Binding phospholipase C 4 with a minibinder

The starting design was a 68-residue minibinder set against Mycobacterium phospholipase C 4, possibly just one domain of it. Every structure and change in binding described here was computed by a model, not measured.

Target: MWEKTALIVSYDENGGFFDHVVPATAPAGTPGEYVTVPDIDQVPGSGGIRGPIGLGFRVPCFVISPYSRGPQMVHDTFDHTSQLRLLETRFGVPVPNLTAWRRSVTGDMTSTFNFAVPPNSSWPNLDYPGLHALSTVPQCVPNAALGTINRGIPYRVPDPQIMPTQETTPTRGIPSGPC

Starting design: GLIILLIPLYDDPDDDDPEKPVAVMIIIDYDDDDGDIRILIITITRRRHRDGGNVRDEYRMRVSYFRR

Computed backbone of the complex, before any changes:
Amino acid sequence: MWEKTALIVSYDENGGFFDHVVPATAPAGTPGEYVTVPDIDQVPGSGGIRGPIGLGFRVPCFVISPYSRGPQMVHDTFDHTSQLRLLETRFGVPVPNLTAWRRSVTGDMTSTFNFAVPPNSSWPNLDYPGLHALSTVPQCVPNAALGTINRGIPYRVPDPQIMPTQETTPTRGIPSGPC
Amino acid sequence: GLIILLIPLYDDPDDDDPEKPVAVMIIIDYDDDDGDIRILIITITRRRHRDGGNVRDEYRMRVSYFRR
């Protein structure tokens, strides 16, 4: 049965982490894509901020299936609603309350699968040469001096803040530096 | 928390149990401040209808919410 199944595991939030991709936000006036509660400054957890909901910052997501073995690059954008849209596409069940904007800027995750090739149900070979080297990379040792960086030294956010530029040709390697 | 989705990519023609979910999505939210665990479960069930020798499937999405 595994040969016809997918397991998708993701976090429900970014946890304060983000990547180089700027999350999309809907144009002003898009119904259902902006916070509209009246007393936003009195809503717990809001931070007093009224604005677009948007796609949000990056969250980790794993798509595990004999049909998703790669290596392939998928350039589609997905958000948390994309898993619901996968259910919608797979079974024909409607997912309510998804705006036309959100449906236009995200995919339904079907692009993470390749049904044109035979599925690969084999167990991964974890004995890659680089994998063992990665397992021996030293972890950051807690540094008392670094842990005191903000003790009496003000943290300053740059003004103005500049959004990162998306890289076009990323360089990736085995981590070798300190934290 | 975590979101876990288990989804069959193809139908099982031999499974005709309308009480058995065919797909499950589980959203787990743990609140450290008060130790609450909130769980949202989304299931897809299949009801198979037979009418004059024709077979069609009706899928339904169900949502359940649990709090400790």

The binder's first strand lay along the target's, with Gly1, Ile3, Leu5, Ile7 and Leu9 forming backbone hydrogen bonds to target Asp12, Ser10, Ile8, Ala6 and Lys4, respectively. Binder Leu9 nestled among target Tyr67, Phe113 and Phe115, while binder Ile7, Val22, Ala23, Ile44 and Tyr59 gathered around Phe91 on a target helix.

The first step, P8V/L9H/I42K, lowered predicted affinity sharply, leaving no reliable pose. Polar histidine may have suited the aromatic pocket of binder Leu9 poorly, though the binder also lost Pro8 against target Phe91 and gained a charge near target Leu84.

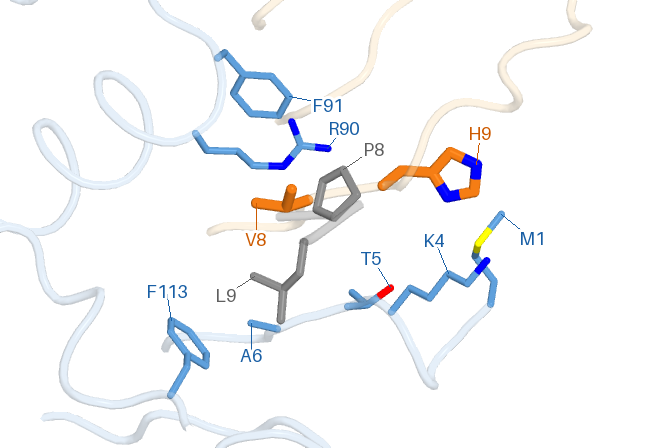
L9H/P8V overlaid on the earlier pose near target Lys4, Arg90, Phe91 and Phe113, with old side chains gray, new ones orange and target residues blue. Dashes in these pictures mark polar contacts in a single prediction; the text goes by what most predictions agree on, which may be fewer bonds.

With L2Y/L5F/L9Y, the modelled interaction got much weaker and the binder's placement became uncertain. Each leucine had rested on the target, and larger, rigid rings may have crowded the paired strands.

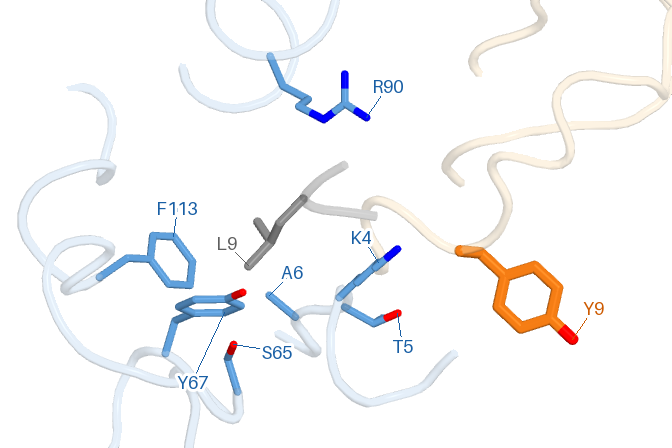
L9Y overlaid on the earlier pose near target Tyr67, Arg90 and Phe113.

I3M/L5F/R60H also gave far lower predicted affinity and no dependable pose. Binder Arg60 had only grazed the target, so suspicion fell on Ile3, beside target Asp12, and Leu5, whose space between target Ile8 and Leu87 may have been too tight for phenylalanine.

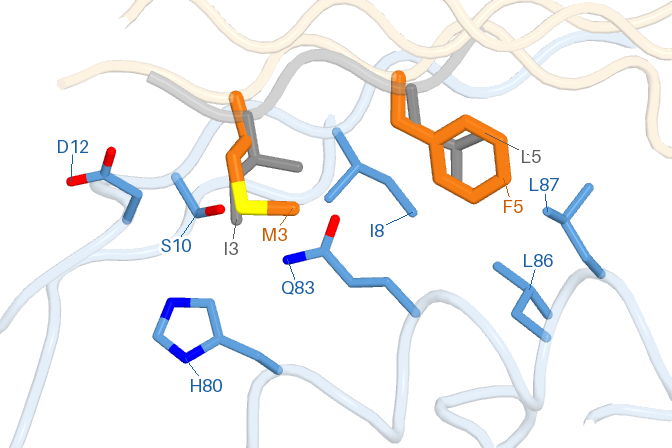
L5F/I3M with target Ile8, Asp12, His80 and Leu87.

L5V/E19I/I28E strengthened the modelled interaction and became the working design. Binder Val5 kept the backbone bond to target Ile8, but packed against Gln83 instead of Ile8 and Leu87. Binder Ile3 now reached target His80, and binder Met25 reached Leu87. The other swaps made little or no contact, so the compact, strand-favoring valine was the likeliest cause, although it was not tested alone.

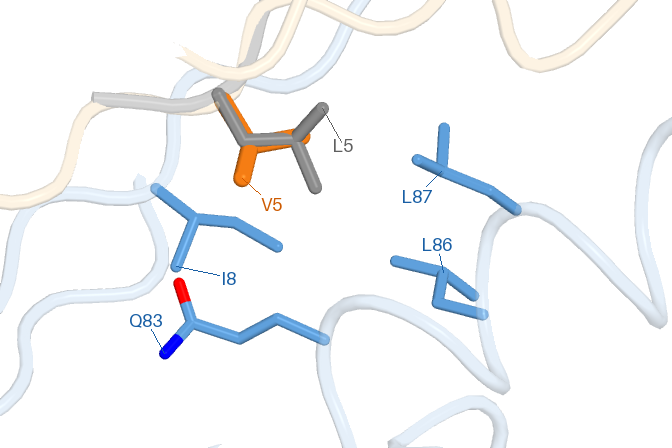
L5V with target Ile8, Gln83 and Leu87.

Predicted affinity fell steeply with I3V/L9V/Y59A, and the model found no convincing pose. All three swaps shortened binder side chains that had touched the target, probably leaving gaps at its His80, Phe91 and aromatic pocket.

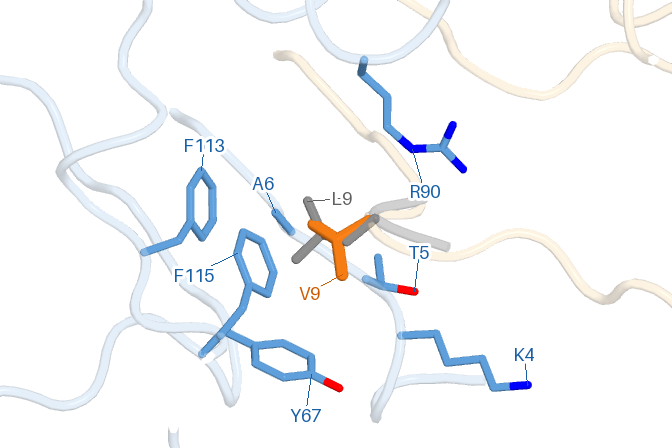
L9V with target Tyr67, Phe113 and Phe115.

P8E/D29H/D32Y raised predicted affinity and was carried forward. Binder Glu8 gave up proline's contact with target Phe91 but formed a salt bridge with target Lys4. Binder Asp29 had sat near the like charge of target Asp12, whereas His29 hydrogen-bonded to it. Either improvement in charge pairing could have helped; binder Tyr32 made no lasting contact.

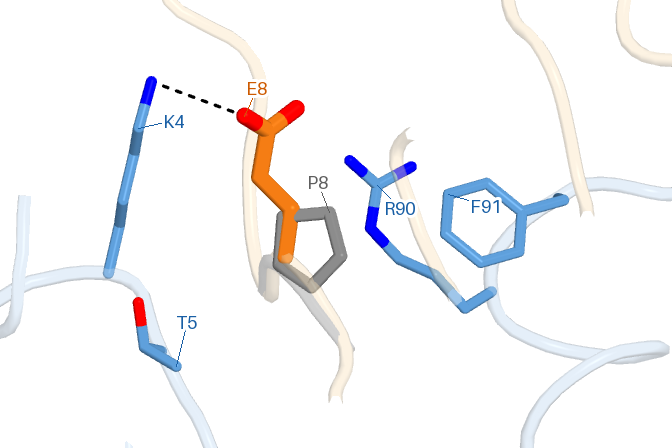
P8E with target Lys4, Arg90 and Phe91.

The modelled interaction got far weaker under E8A/A23R/M25F, with no trustworthy pose. The binder lost the acid that paired with target Lys4, gained a long, charged arginine by target Phe91, and traded flexible methionine for a ring by target Leu84 and Leu87. Any of these could have been responsible.

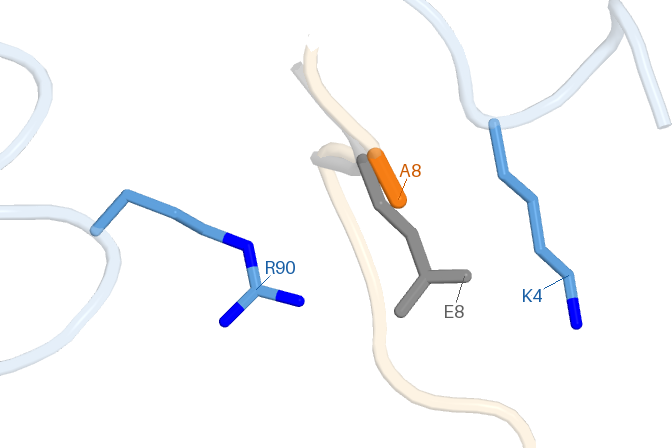
E8A with target Lys4 and Arg90.

Y30E/I44V/Y59F left predicted affinity about the same and was not kept. Binder Val44 and Phe59 both still touched target Phe91, although the shorter valine no longer reached Val93, and binder Glu30 had no steady partner. The tyrosine hydroxyl at binder position 59 seemed dispensable.

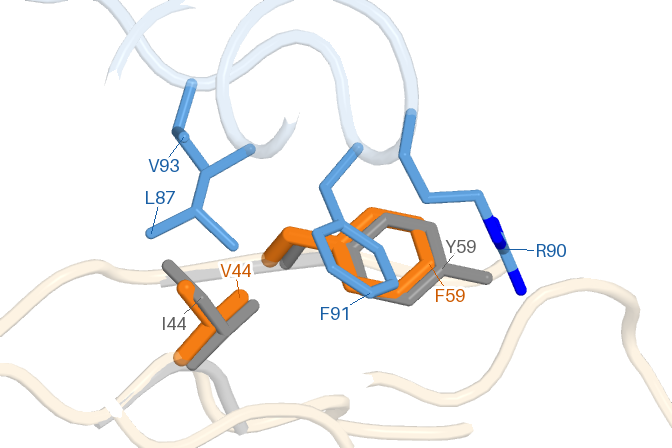
I44V/Y59F with target Leu87, Phe91 and Val93.

After L2F/I7T/K20V, predicted affinity was much lower. The binder strand slipped by one residue, so that its Phe2, Ile4 and Leu6 paired with target Ser10, Ile8 and Ala6. Binder Gly1 lost its bonds to target Asp12, and Thr7 left the site that isoleucine had filled by target Leu86 and Phe91. Losing that hydrophobic anchor may have allowed the slip.

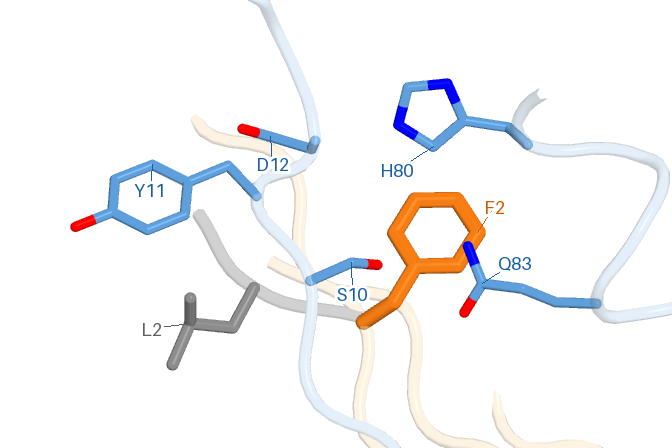
L2F with the old binder overlaid on the new pose, near target Ser10, Asp12, His80 and Gln83.

I4G/L9H/I44L weakened the modelled interaction greatly, and no pose could be trusted. Histidine again replaced the pocket-filling binder Leu9, but glycine may also have loosened the strand, and leucine altered the shape facing target Phe91 and Val93.

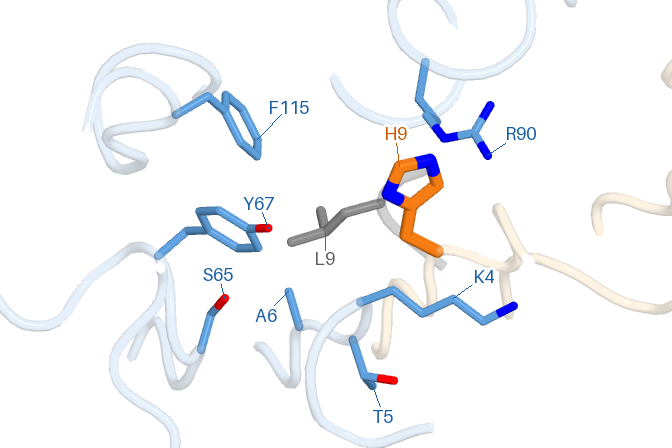
L9H overlaid on the earlier pose near target Tyr67, Arg90 and Phe115.

G1K/V5L/I44M brought lower predicted affinity. Binder Lys1 and Met44 kept their predecessors' contacts, while Leu5 packed on target Ile8 instead of Gln83. The binder's Ile3 lost target His80 and its Met25 lost Leu87, suggesting that leucine undid the fit seen with valine.

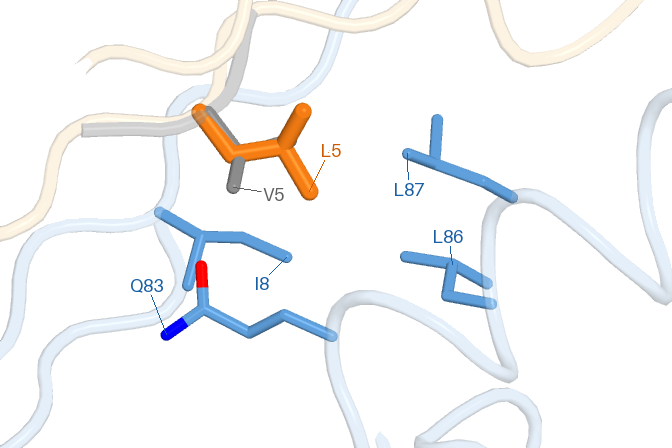
V5L with target Ile8, Gln83 and Leu87.

With I3N/L6F/R60G, the modelled interaction became far weaker. Binder Asn3 kept its backbone bond to target Ser10 but lost His80, and binder Phe6 kept target Thr5 but lost Leu7. Asparagine also favors strands less than isoleucine does, yet these small contact changes did not fully explain so large a drop.

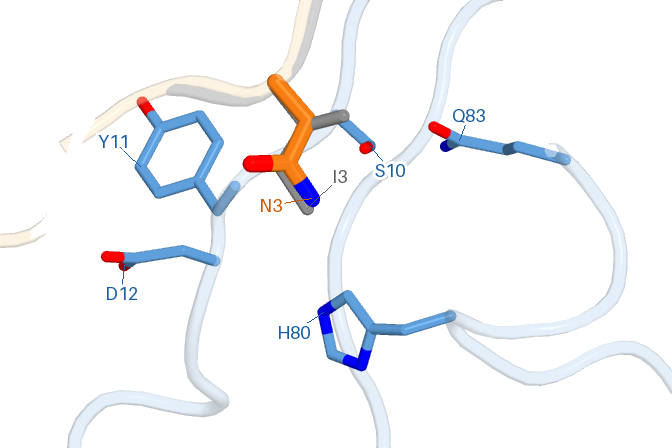
I3N with target Ser10, Asp12 and His80.

V5L/E8P/E28I restored three starting residues and lowered predicted affinity. Binder Pro8 regained target Phe91 at the cost of the Lys4 salt bridge. Binder Leu5 touched more of the target than valine had, but binder Ile3 and Met25 again lost target His80 and Leu87, so its bulk may have cost its neighbors their fit.

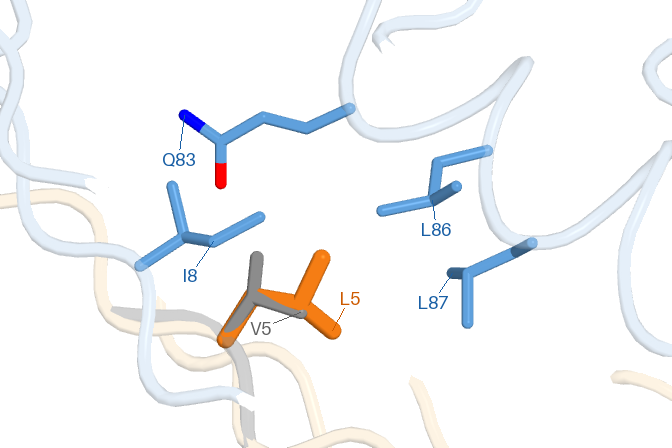
V5L with target Ile8, Gln83 and Leu87.

The modelled interaction got stronger with Y10V/K20E/R68L, which became the working design. Binder Val10 added a backbone hydrogen bond to target Lys4 and reached Phe115 while keeping Tyr67. K20E removed a positive charge near that same lysine, and binder Leu68 made no steady contact. Binder Glu8 also took over from Asp11 in pairing with target Arg90. Closer strand pairing and reduced repulsion were both plausible causes.

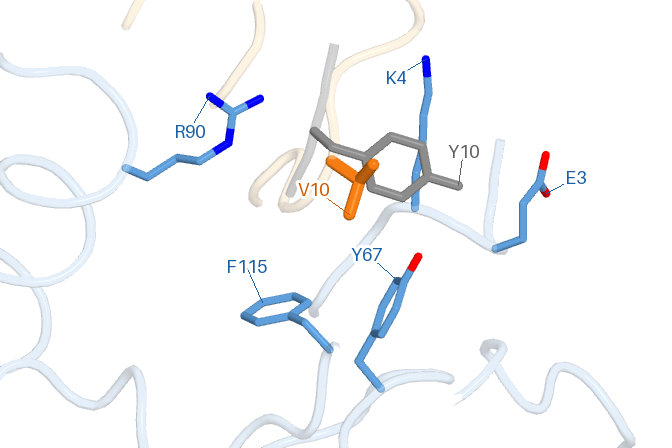
Y10V with target Lys4, Tyr67 and Phe115.

Predicted affinity dropped with V5A/D12Y/E28D. Binder Ala5 held its backbone bond but no longer reached target Gln83, and binder Ile3 and Ile7 lost some packing. Binder Tyr12 touched target Lys4, as the aspartate had. Alanine was perhaps too small, though the lost acid beside the lysine may also have mattered.

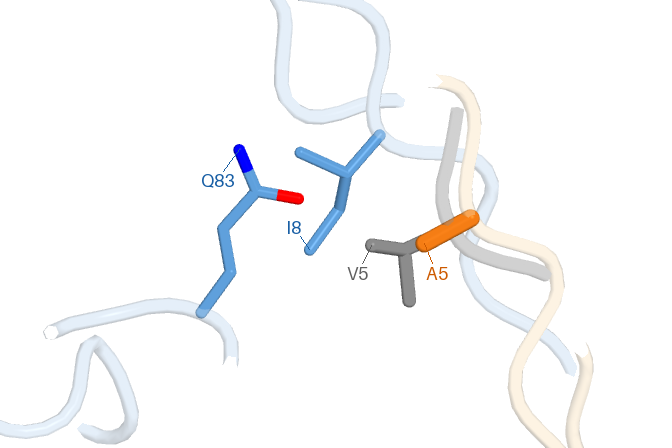
V5A with target Ile8 and Gln83.

L6K/I7Y/D11E made the modelled interaction much weaker. Binder Lys6 kept leucine's contacts and Glu11 only brushed the target, but Tyr7 lost target Arg90 and Phe91 while gaining Leu87. Binder Glu8 also lost its backbone bond to target Arg90, suggesting that the large ring disturbed the seating against the helix.

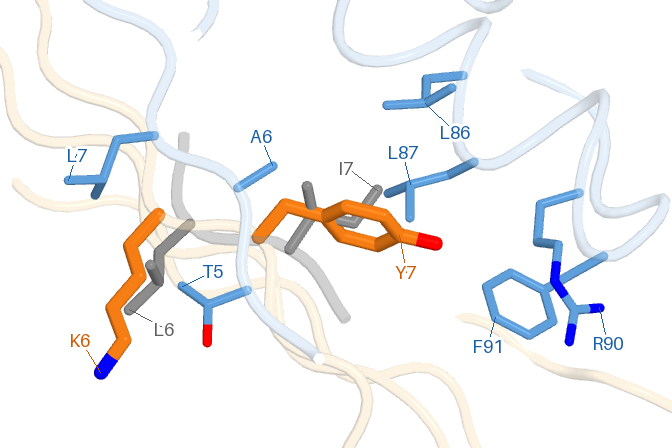
I7Y/L6K with target Leu7, Leu86, Leu87, Arg90 and Phe91.

The best design combined L5V/E19I/I28E, P8E/D29H/D32Y and Y10V/K20E/R68L. Its predicted affinity was far higher than the starting design's, and its interface was modelled with confidence.

Final design: GLIIVLIELVDDPDDDDPIEPVAVMIIEHYDYDDGDIRILIITITRRRHRDGGNVRDEYRMRVSYFRL

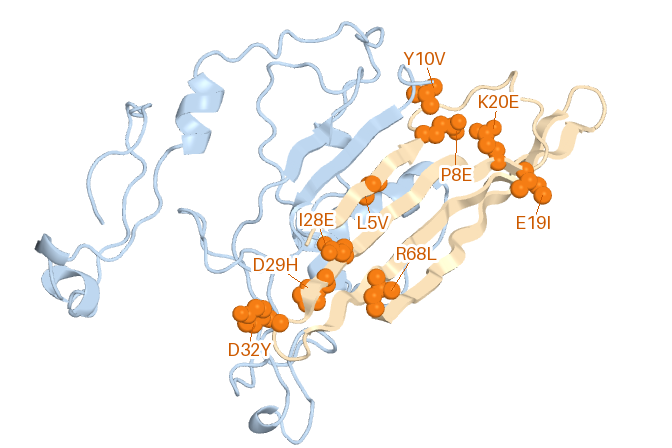
The final complex, with the target pale blue, the binder pale orange and side chains that differ from the start as orange spheres.

The predictions favored a binder strand paired in register from target Lys4 to Asp12, carrying medium-sized aliphatic side chains. On the binder, these were Ile3 by target His80, Val5 by Gln83, Ile7 by Leu86 and Phe91, Leu9 among Tyr67, Phe113 and Phe115, and Val10 by Tyr67 and Phe115. Binder Val22, Ala23, Met25, Ile44 and Tyr59 supplied a largely nonpolar cover for target Leu84, Leu87 and Phe91, with valine tolerated at 44 and phenylalanine at 59.

At the edges, the predictions favored an acid at binder position 8 near target Lys4 and Arg90, a neutral hydrogen-bonding residue at 29 near target Asp12, and no positive charge at 20. They disfavored rings at binder positions 5, 7 and 9, polar residues at 3, 7 and 9, and shrinking the strand's anchors below their final sizes. Because swaps always came in groups, each of these preferences remained an inference.